The target was the invasion protein from Hyphomicrobiales.

Target sequence: MWRVGLSPRSALFLLVAAAVSPASLAPAQQPAPLTRPATPLPPGTSVAPAPAPLFPNGASSVVETFGDWTVDCRAAEGRKLCLLAQSQGDTRSGQRVFAIELRAPREGRSDGTILMPFGLKLENGAILKLDDKDLGQGVRFSTCVPAGCLLPVSFPKVATDAMTSATKLTVAALSLSSGEAVTFNVTLNGFSAALARAAQLGD

Starting nanobody, numbered sequentially along the chain: QVQLAESGGGLVQPGGSLRLSCSASGGSAVIRWMGWYRQAPGKQRELVASIRMVGKEKTNYADSVKGRFTISRDNVEKRVYLEMNNLKPEDTAVYYCNAWTLFDDYWGQGTQVTVSS

Structure prediction before any mutation:
């Protein structure tokens, strides 16, 4: 139960809201019935061009699944954000043992984050393999959060191109206690379609 | 920052039903799990139900509510529902919506559910 929502941040905020208590009788709202004339816009004020268009059909968000990958896009504060994601975890507790989240490609790069479980040798980082071939120098842990420990990643186009034709991405780190490899096999079923769709929706 | 808004709490007689709703807005990370926790006076906050928001649906329930409560989702609108049936006085608590991203979890302000015998 180490991941129960007893996070100090979240629990503290909820308890402080105890000022809720006196909602016994709704205050009689004095009606404010007066209608005010609309203030005209100043001369020369045009309607600003709409922010970048929303997603197809005017939607403000998109969630689409391609095999084992989910594209999750939304517009916020006039900007689009599209991500593709996969998770693996212990279903009993809702525990998220492994996750990967990548941003839609920009200028050929896909930046993102990998989450791995606690209890790893953080100094050693993790290695990445694509269909059993080493994908590069590996990645370093940046920090740990309530859900696990994070590894920022940045895949150049050559790497994502290789991933679109591969079957699995393997992420491995060493267990602190045993020294043995802790390995996650990330299926790339649907990755090519998800990456292309995220790029399309985010442009 | 993800913001959570709950609704649907209230007073109900034993054996009755309520439906809680929670919506998530804001934030820049994918919301991966949403769920409900509850806290009765003098007790620790406990998980009631959770549901995975992306990929194949998966649910978790506390033993005390299995068969009576059902969690469901609208993952496009980032909304979850808790259908609470056959309510018992023991279910009286403040119910909190919770959401998990890769980086952090977030909490609603809570909604009171009172089952009065």
């Amino acid at each position: 139960m180490w991941r129960v929502g007893l996070s100090p941040r979240s629990a503290l905020f909820l308890l402080v809201a105890a000022a809720v208590s006196p909602a016994s009788l709704a205050p009689a709202q004095q009606p404010a019935p007066l209608t005010r004339p609309a203030t005209p816009l100043p001369p020369g004020t045009s309607v600003a061009p709409a922010p970048a268009p929303l997603f197809p059909n005017g939607a403000s968000s998109v969630v689409e699944t391609f095999g084992d990958w989910t594209v999750d896009c939304r517009a916020a504060e006039g900007r689009k954000l599209c991500l593709l994601a996969q998770s693996q975890g212990d279903t009993r507790s809702g525990q998220r043992v492994f996750a990967i989240e990548l941003r839609a490609p920009r200028e050929g790069r896909s930046d993102g984050t990998i989450l791995m479980p606690f209890g790893l040798k953080l100094e050693n980082g993790a290695i990445l393999k694509l269909d059993d071939k080493d994908l590069g120098q590996g990645v370093r842990f940046s920090t740990c959060v309530p859900a696990g420990c994070l590894l920022p990643v940045s895949f150049p186009k050559v790497a994502t191109d290789a991933m679109t034709s591969a079957t699995k991405l393997t992420v491995a780190a060493l267990s602190l206690s045993s020294g043995e490899a802790v390995t996650f096999n990330v299926t790339l079923n649907g990755f090519s379609a998800a990456l292309a769709r995220a790029a399309q929706l985010g442009d | 920052q993800v913001q959570l808004a709950e609704s649907g709490g209230g007073l109900v007689q034993p054996g009755g039903s309520l439906r809680l709703s929670c919506s998530a807005s804001g934030g820049s990370a994918v919301i991966r799990w949403m769920g409900w926790y509850r806290q009765a006076p003098g007790k620790q906050r406990e998980l009631v139900a959770s549901i995975r928001m992306v990929g194949k649906e998966k649910t978790n329930y506390a033993d005390s509510v299995k068969g009576r409560f059902t969690i469901s989702r609208d993952n496009v609108e980032k909304r979850v529902y808790l259908e609470m049936n056959n309510l018992k006085p023991e279910d009286t608590a403040v119910y909190y919506c919770n959401a998990w991203t890769l980086f952090d979890d977030y909490w609603g302000q809570g909604t009171q559910v009172t089952v009065s015998s």

All structures and all changes in binding described here were computed predictions, and none was checked by experiment.

The first variant combined Gly26Met in the binder's CDR1 with Leu102Phe in CDR3, and was predicted to impair binding relative to the starting design. Gly26 had only grazed target Arg74, whereas Leu102 had rested against target Glu101, Thr113 and Leu115. The variant could not be placed reliably, so its contacts offered no explanation.

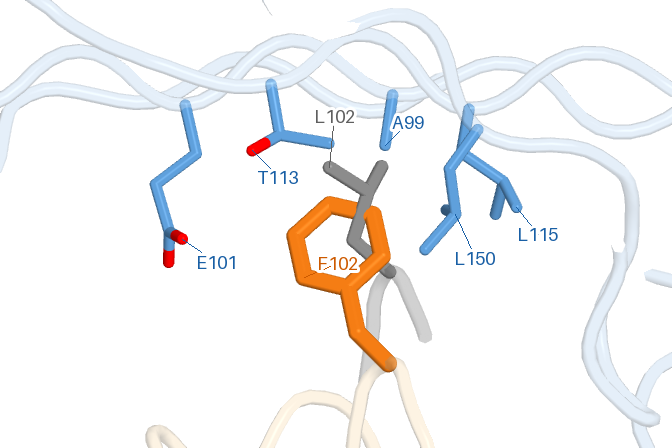
Leu102Phe, with the old side chain in gray, the new one in orange, and target residues including Glu101, Thr113 and Leu115 in blue. Dashes in these pictures mark polar contacts in a single prediction; the discussion ignores those that don't recur across predictions.

Pairing Leu102Phe with Val54Ile in CDR2 also gave a predicted loss. Val54 had lain against target Thr70, and the new complex was again uncertain. The shared edit suggested that a rigid ring fitted the leucine's site poorly, although neither variant isolated it.

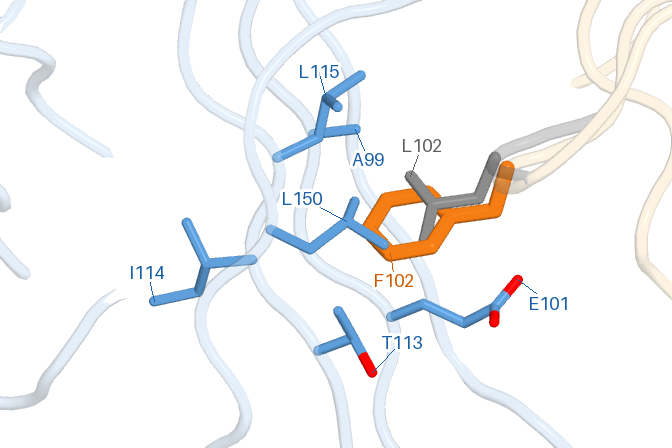
Leu102Phe among target Ala99, Glu101, Thr113, Ile114 and Leu115.

With Leu102Tyr and Asp104Glu, both in CDR3, predicted affinity fell. No dependable binding mode emerged. Because Asp104 had only brushed target Pro146 and glutamate preserved its charge, replacing the well-packed leucine seemed the likelier cause.

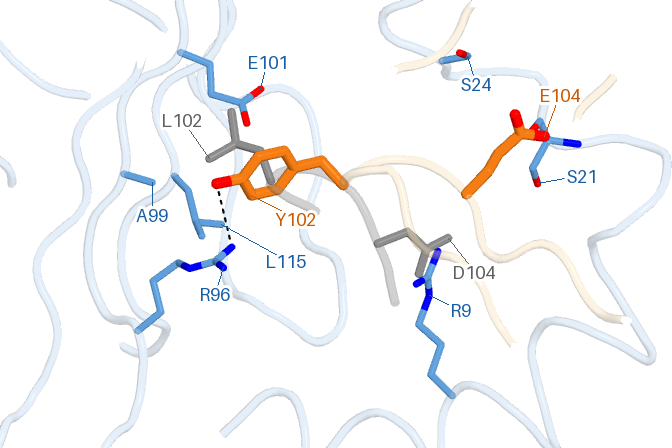
Leu102Tyr and Asp104Glu, with target residues including Arg96, Ala99, Glu101 and Leu115.

Trp33Gln in CDR1 and Asp104Trp in CDR3 left predicted affinity about unchanged. Trp33 had lacked a consistent partner, and Gln33 scarcely reached target Asp90, while Trp104 settled against target Pro146. The binder shifted, its Arg32 gaining a hydrogen bond to the target's Gln86 backbone and its Ala29 losing one to target Arg74. These changes may have cancelled out, and the starting design remained the current lead.

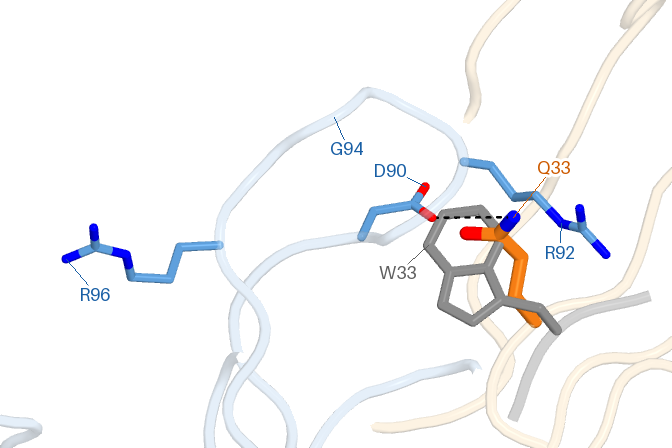
Trp33Gln near target Asp90, Arg92, Gly94 and Arg96.

The CDR3 edits Phe103Lys and Asp104Arg were predicted to impair binding. Phe103 had covered target Leu150, and Asp104 had sat at the edge of target Pro146. Two positive side chains plausibly suited this nonpolar patch poorly, but the variant's placement was too uncertain to show it.

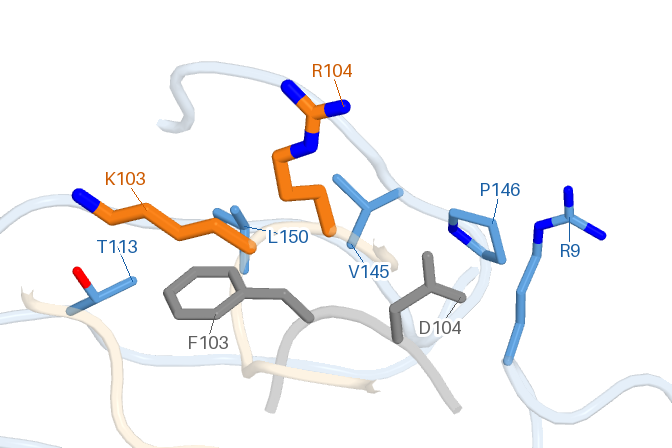
Phe103Lys and Asp104Arg beside target Val145, Pro146 and Leu150.

Arg32His and Trp33Phe, neighbours in CDR1, produced a large predicted gain. Arg32 had formed a salt bridge with target Glu101 and hydrogen bonds to target Ser87 and the Ile100 backbone. The more compact His32 hydrogen-bonded to both Ser87 and Glu101 and lay against Ser87 and Ala99, while Phe33, unlike the tryptophan, engaged target Ser87 and Thr91.

The binder also shifted. Its Arg52 bonded to the target's Ser87 backbone and its Val54 reached target Gln86 and Ser87, at the cost of backbone hydrogen bonds from binder Ala29 and Val76. The two smaller side chains may together have allowed closer seating on the strand carrying Ser87. This variant became the current lead.

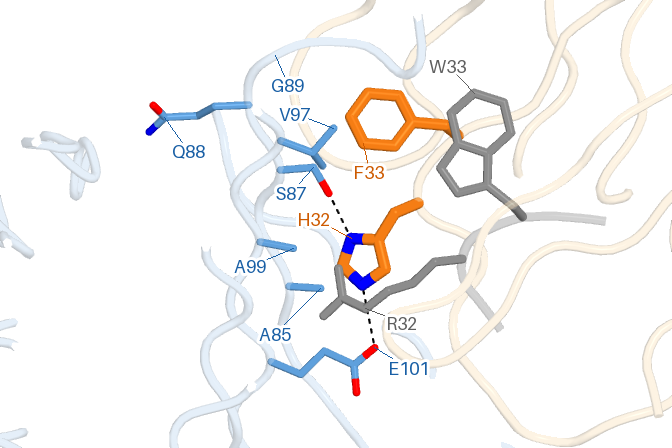
Arg32His and Trp33Phe, with target residues including Ser87, Gly89, Ala99 and Glu101.

On this background, Gly26Asp and Phe33Leu made predicted affinity fall sharply. Gly26 had been marginal to the interface, whereas Phe33 had pressed on target Ser87 and Thr91. Loss of the flat aromatic face was a reasonable suspect, though no trustworthy complex was obtained.

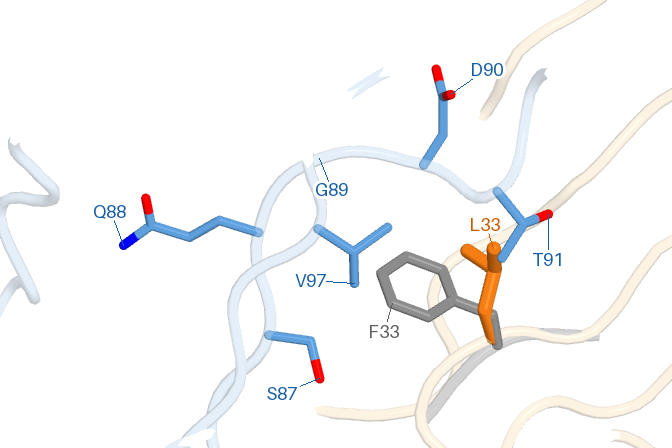
Phe33Leu, laid onto the earlier design's pose, near target Ser87, Gly89, Asp90 and Thr91.

Lys56Ser in CDR2 and Leu102Asp in CDR3 led to a large predicted loss. Lys56 had contacted target Gly67 and Asp68, and Leu102 had nestled among target Ala99, Glu101, Thr113 and Leu115. The variant found no reliable position. Aspartate would have brought a negative charge close to Glu101, and serine removed a positive one near Asp68, so either edit could have contributed.

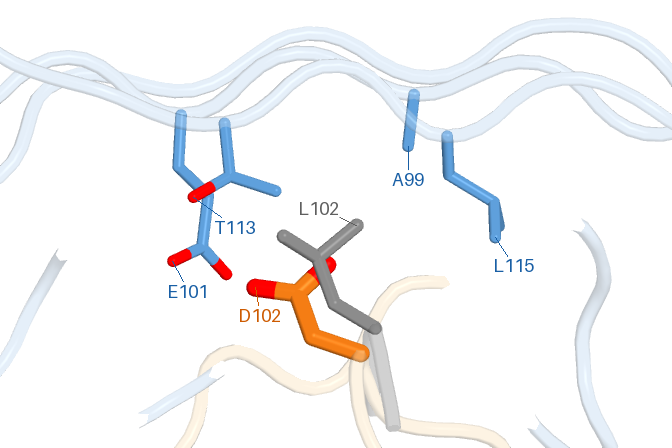
Leu102Asp, laid onto the earlier design's pose, among target Ala99, Glu101, Thr113 and Leu115.

Val54Thr in CDR2 and Phe103Tyr in CDR3 were predicted to improve binding. Threonine, similar in shape to valine, stayed against target Thr70 and Ala85 but exchanged packing on Gln86 and Ser87 for hydrogen bonds to the Ser87 side chain and backbone. Tyr103 kept the contact with target Leu150 and lost that with Pro8, and binder Trp100 gained one with target Leu115. The new hydrogen bonds offered a plausible reason, although the edits were not separated. Both were carried forward in the current lead.

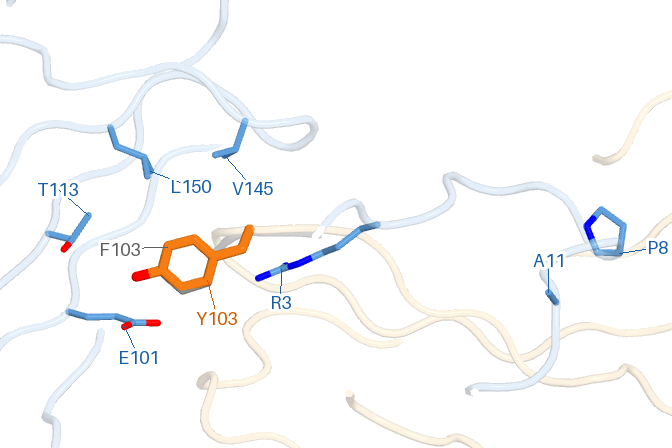
Phe103Tyr, with target residues including Pro8, Val145 and Leu150.

With Phe33Val and Leu102His, predicted affinity fell steeply. Phe33 had spanned target Ser87, Gly89, Asp90 and Thr91, but Val33 held no lasting contact, and binder Thr54 lost its hold on target Ala85 and the Ser87 backbone. His102 touched more of the target than leucine had and bonded to its Thr113 backbone. Those additions apparently could not offset the losses, or carried their own cost in burying a polar ring.

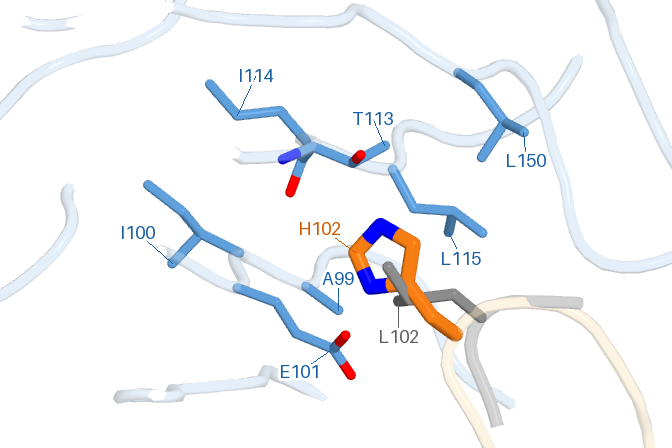
Leu102His among target Ala99, Glu101, Thr113 and Leu115.

Phe33Tyr, together with Gly55Arg in CDR2, was predicted to impair binding severely. Of the phenylalanine's target partners, Tyr33 retained only Thr91. Arg55 kept the glycine's backbone bond to target Thr70 and added contacts that included a salt bridge with Asp68. However, binder His32 lost its packing on target Ala99 and Glu101, and binder Arg52 its bond to the Ser87 backbone, suggesting that these central contacts mattered more than the new ones.

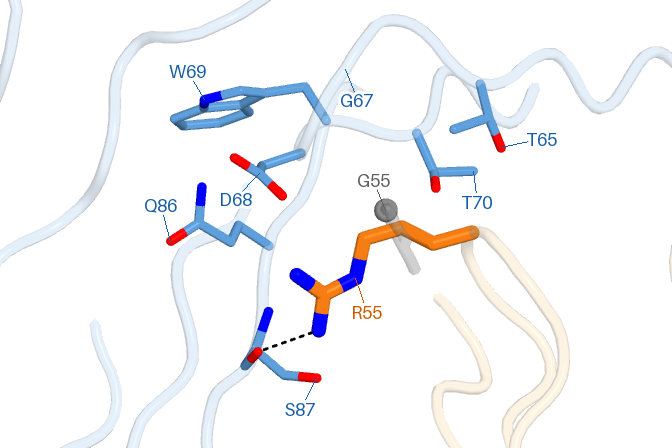
Gly55Arg beside target Thr65, Asp68, Thr70 and Ser87.

In CDR1, Val30Gly and the reversion His32Arg brought a large predicted loss. Val30 had rested on target Asp72, Leu83 and Glu101, and His32 had linked target Ser87 and Glu101 through hydrogen bonds. The new complex was too uncertain to interpret, but glycine had no side chain to replace the valine's, and the long arginine may have fitted poorly in the histidine's place.

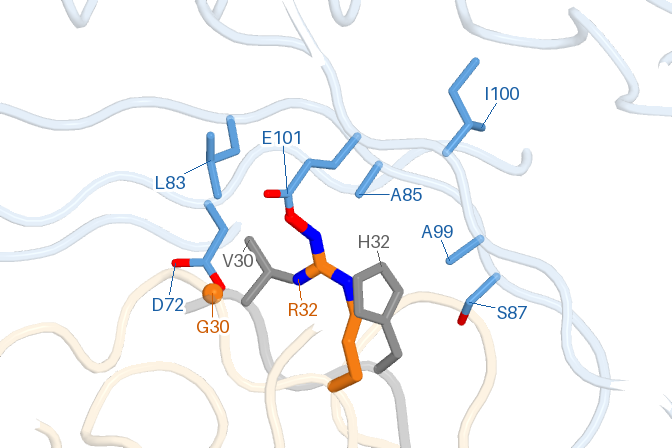
Val30Gly and His32Arg, with target residues including Asp72, Leu83, Ser87 and Glu101.

Combining Phe33Tyr with Ser50Tyr in CDR2 gave a predicted loss. Tyr33 lay against target Ser87 and Thr91 and bonded to the Gly89 backbone, while Tyr50 bonded to target Asp90, which serine had hardly reached. Binder His32 and Thr54 lost packing on target Glu101 and Ala85, respectively. Hydrogen bonds to the loop may have been a poor exchange for close fit on the strands.

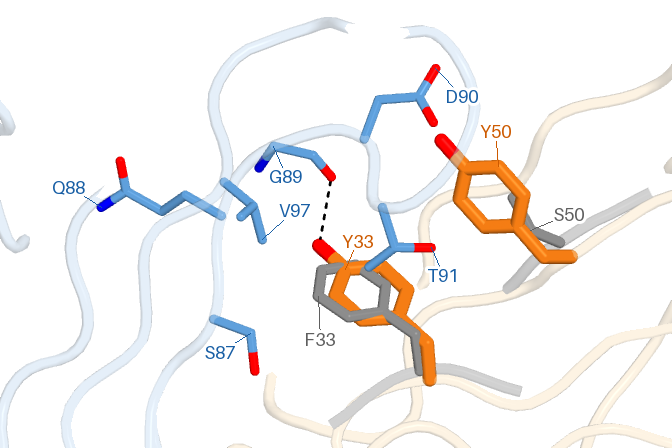
Phe33Tyr and Ser50Tyr beside target Ser87, Gly89, Asp90 and Thr91.

After Val30Tyr in CDR1 and Asp105Phe in CDR3, predicted affinity held roughly steady. Tyr30 kept target Asp72 and Leu83 as partners and traded Glu101 for Ala85. Phe105 reached target Pro146 and Ala147, whereas the aspartate had made no persistent contact. Elsewhere, binder Thr54 moved from target Thr70 toward Gln86 and Ser87, and binder Trp100 parted from target Leu115. Gains and losses appeared to balance, and neither edit was kept.

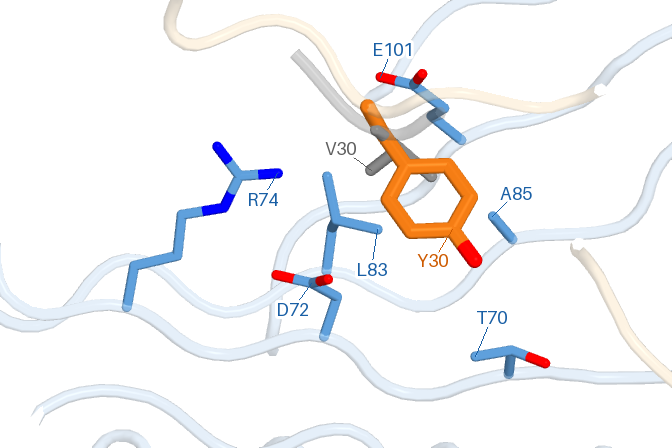
Val30Tyr among target Asp72, Leu83, Ala85 and Glu101.

The variant carrying Phe33Tyr and Leu102Ala was predicted to impair binding. Tyr33 touched target Gly89 and Asp90 but no longer Ser87 or Thr91, and the short Ala102 reached only target Leu115. A new hydrogen bond between binder Ser50 and target Asp90 seemingly did not make up for the thinner packing at both sites.

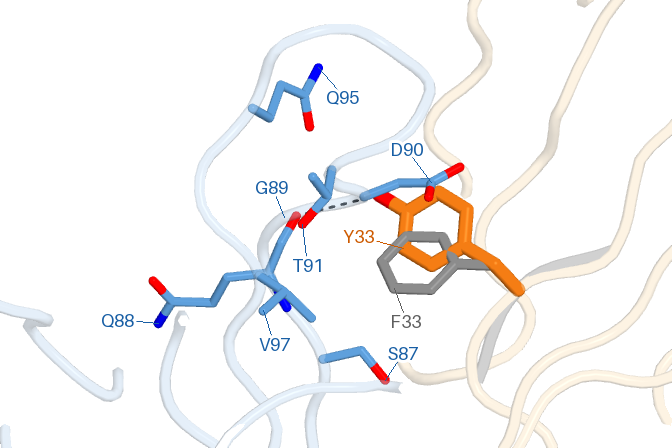
Phe33Tyr near target Ser87, Gly89, Asp90 and Thr91.

With Val30Asn and Leu102Val, predicted affinity also fell. The polar Asn30 retained only target Leu83, Val102 fell short of target Thr113, and binder Phe33 lost contact with target Ser87. Both replacements probably filled their sites less completely than the original residues.

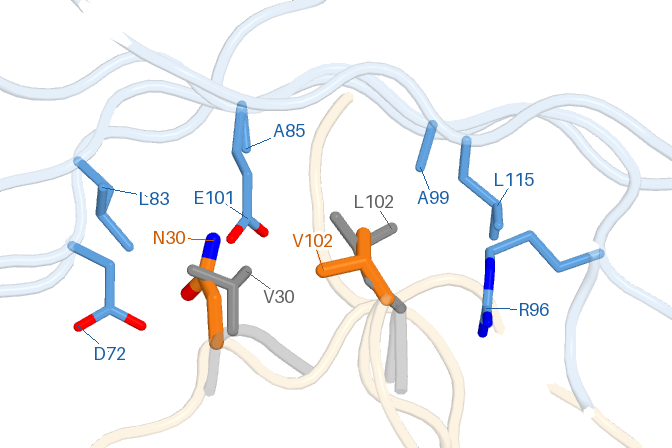
Val30Asn and Leu102Val, with target residues including Asp72, Leu83, Glu101 and Leu115.

Val30Leu and Tyr103Pro resulted in a large predicted loss. Leu30 stayed on target Asp72 and Leu83 but left Glu101, and Pro103 gave up the tyrosine's contact with target Leu150, merely skimming Val145. The binder shifted, and its Leu102 came away from target Glu101 and Thr113. Proline restricts the backbone and may have distorted CDR3, although its effect could not be separated from that of Leu30.

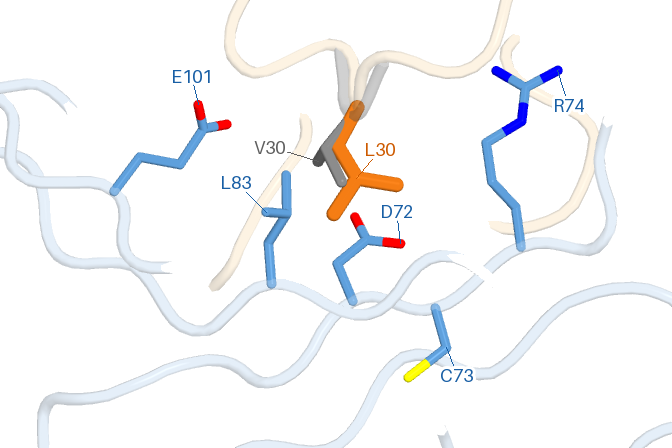
Val30Leu, with the old binder laid onto the new pose, near target Asp72, Arg74, Leu83 and Glu101.

The best design overall therefore carried Arg32His, Trp33Phe, Val54Thr and Phe103Tyr. It showed a large predicted gain over the starting nanobody, and its interface was modelled with confidence.

Final nanobody: QVQLAESGGGLVQPGGSLRLSCSASGGSAVIHFMGWYRQAPGKQRELVASIRMTGKEKTNYADSVKGRFTISRDNVEKRVYLEMNNLKPEDTAVYYCNAWTLYDDYWGQGTQVTVSS

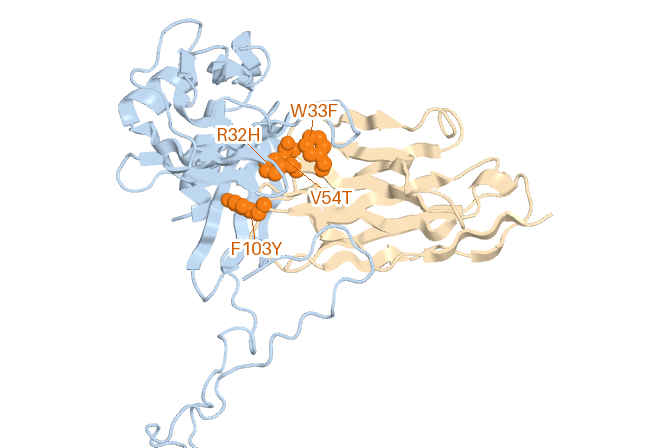
The whole final complex, with the target in pale blue, the binder in pale orange, and the side chains that differ from the start as orange spheres.

Taken together, the predictions favored a binder seated closely on the target strands carrying Ser87, Glu101 and Leu115, although the edits always came in pairs and each positional preference remained an inference. In CDR1, they favored a compact hydrogen-bonding histidine at position 32, between target Ser87 and Glu101, and a phenylalanine at 33 against the target loop from Gly89 to Thr91. Position 30 called for a side chain able to cover target Asp72 and Leu83, with valine retained and tyrosine apparently tolerated. In CDR2, a small hydroxyl-bearing threonine at 54 joined Arg52 in holding target Ser87. In CDR3, a medium-sized aliphatic leucine at 102 suited the site at target Thr113 and Leu115, while the aromatic Trp100 and Tyr103 covered nearby nonpolar surface, including target Ala147 and Leu150.

The predictions disfavored every variant that made binder Leu102 aromatic, polar, charged or shorter, that changed Phe33 to leucine, valine or tyrosine, or that put lysine or proline at 103. Extra hydrogen bonds or a salt bridge to the target's loops brought no predicted benefit when the central packing was lost along the way.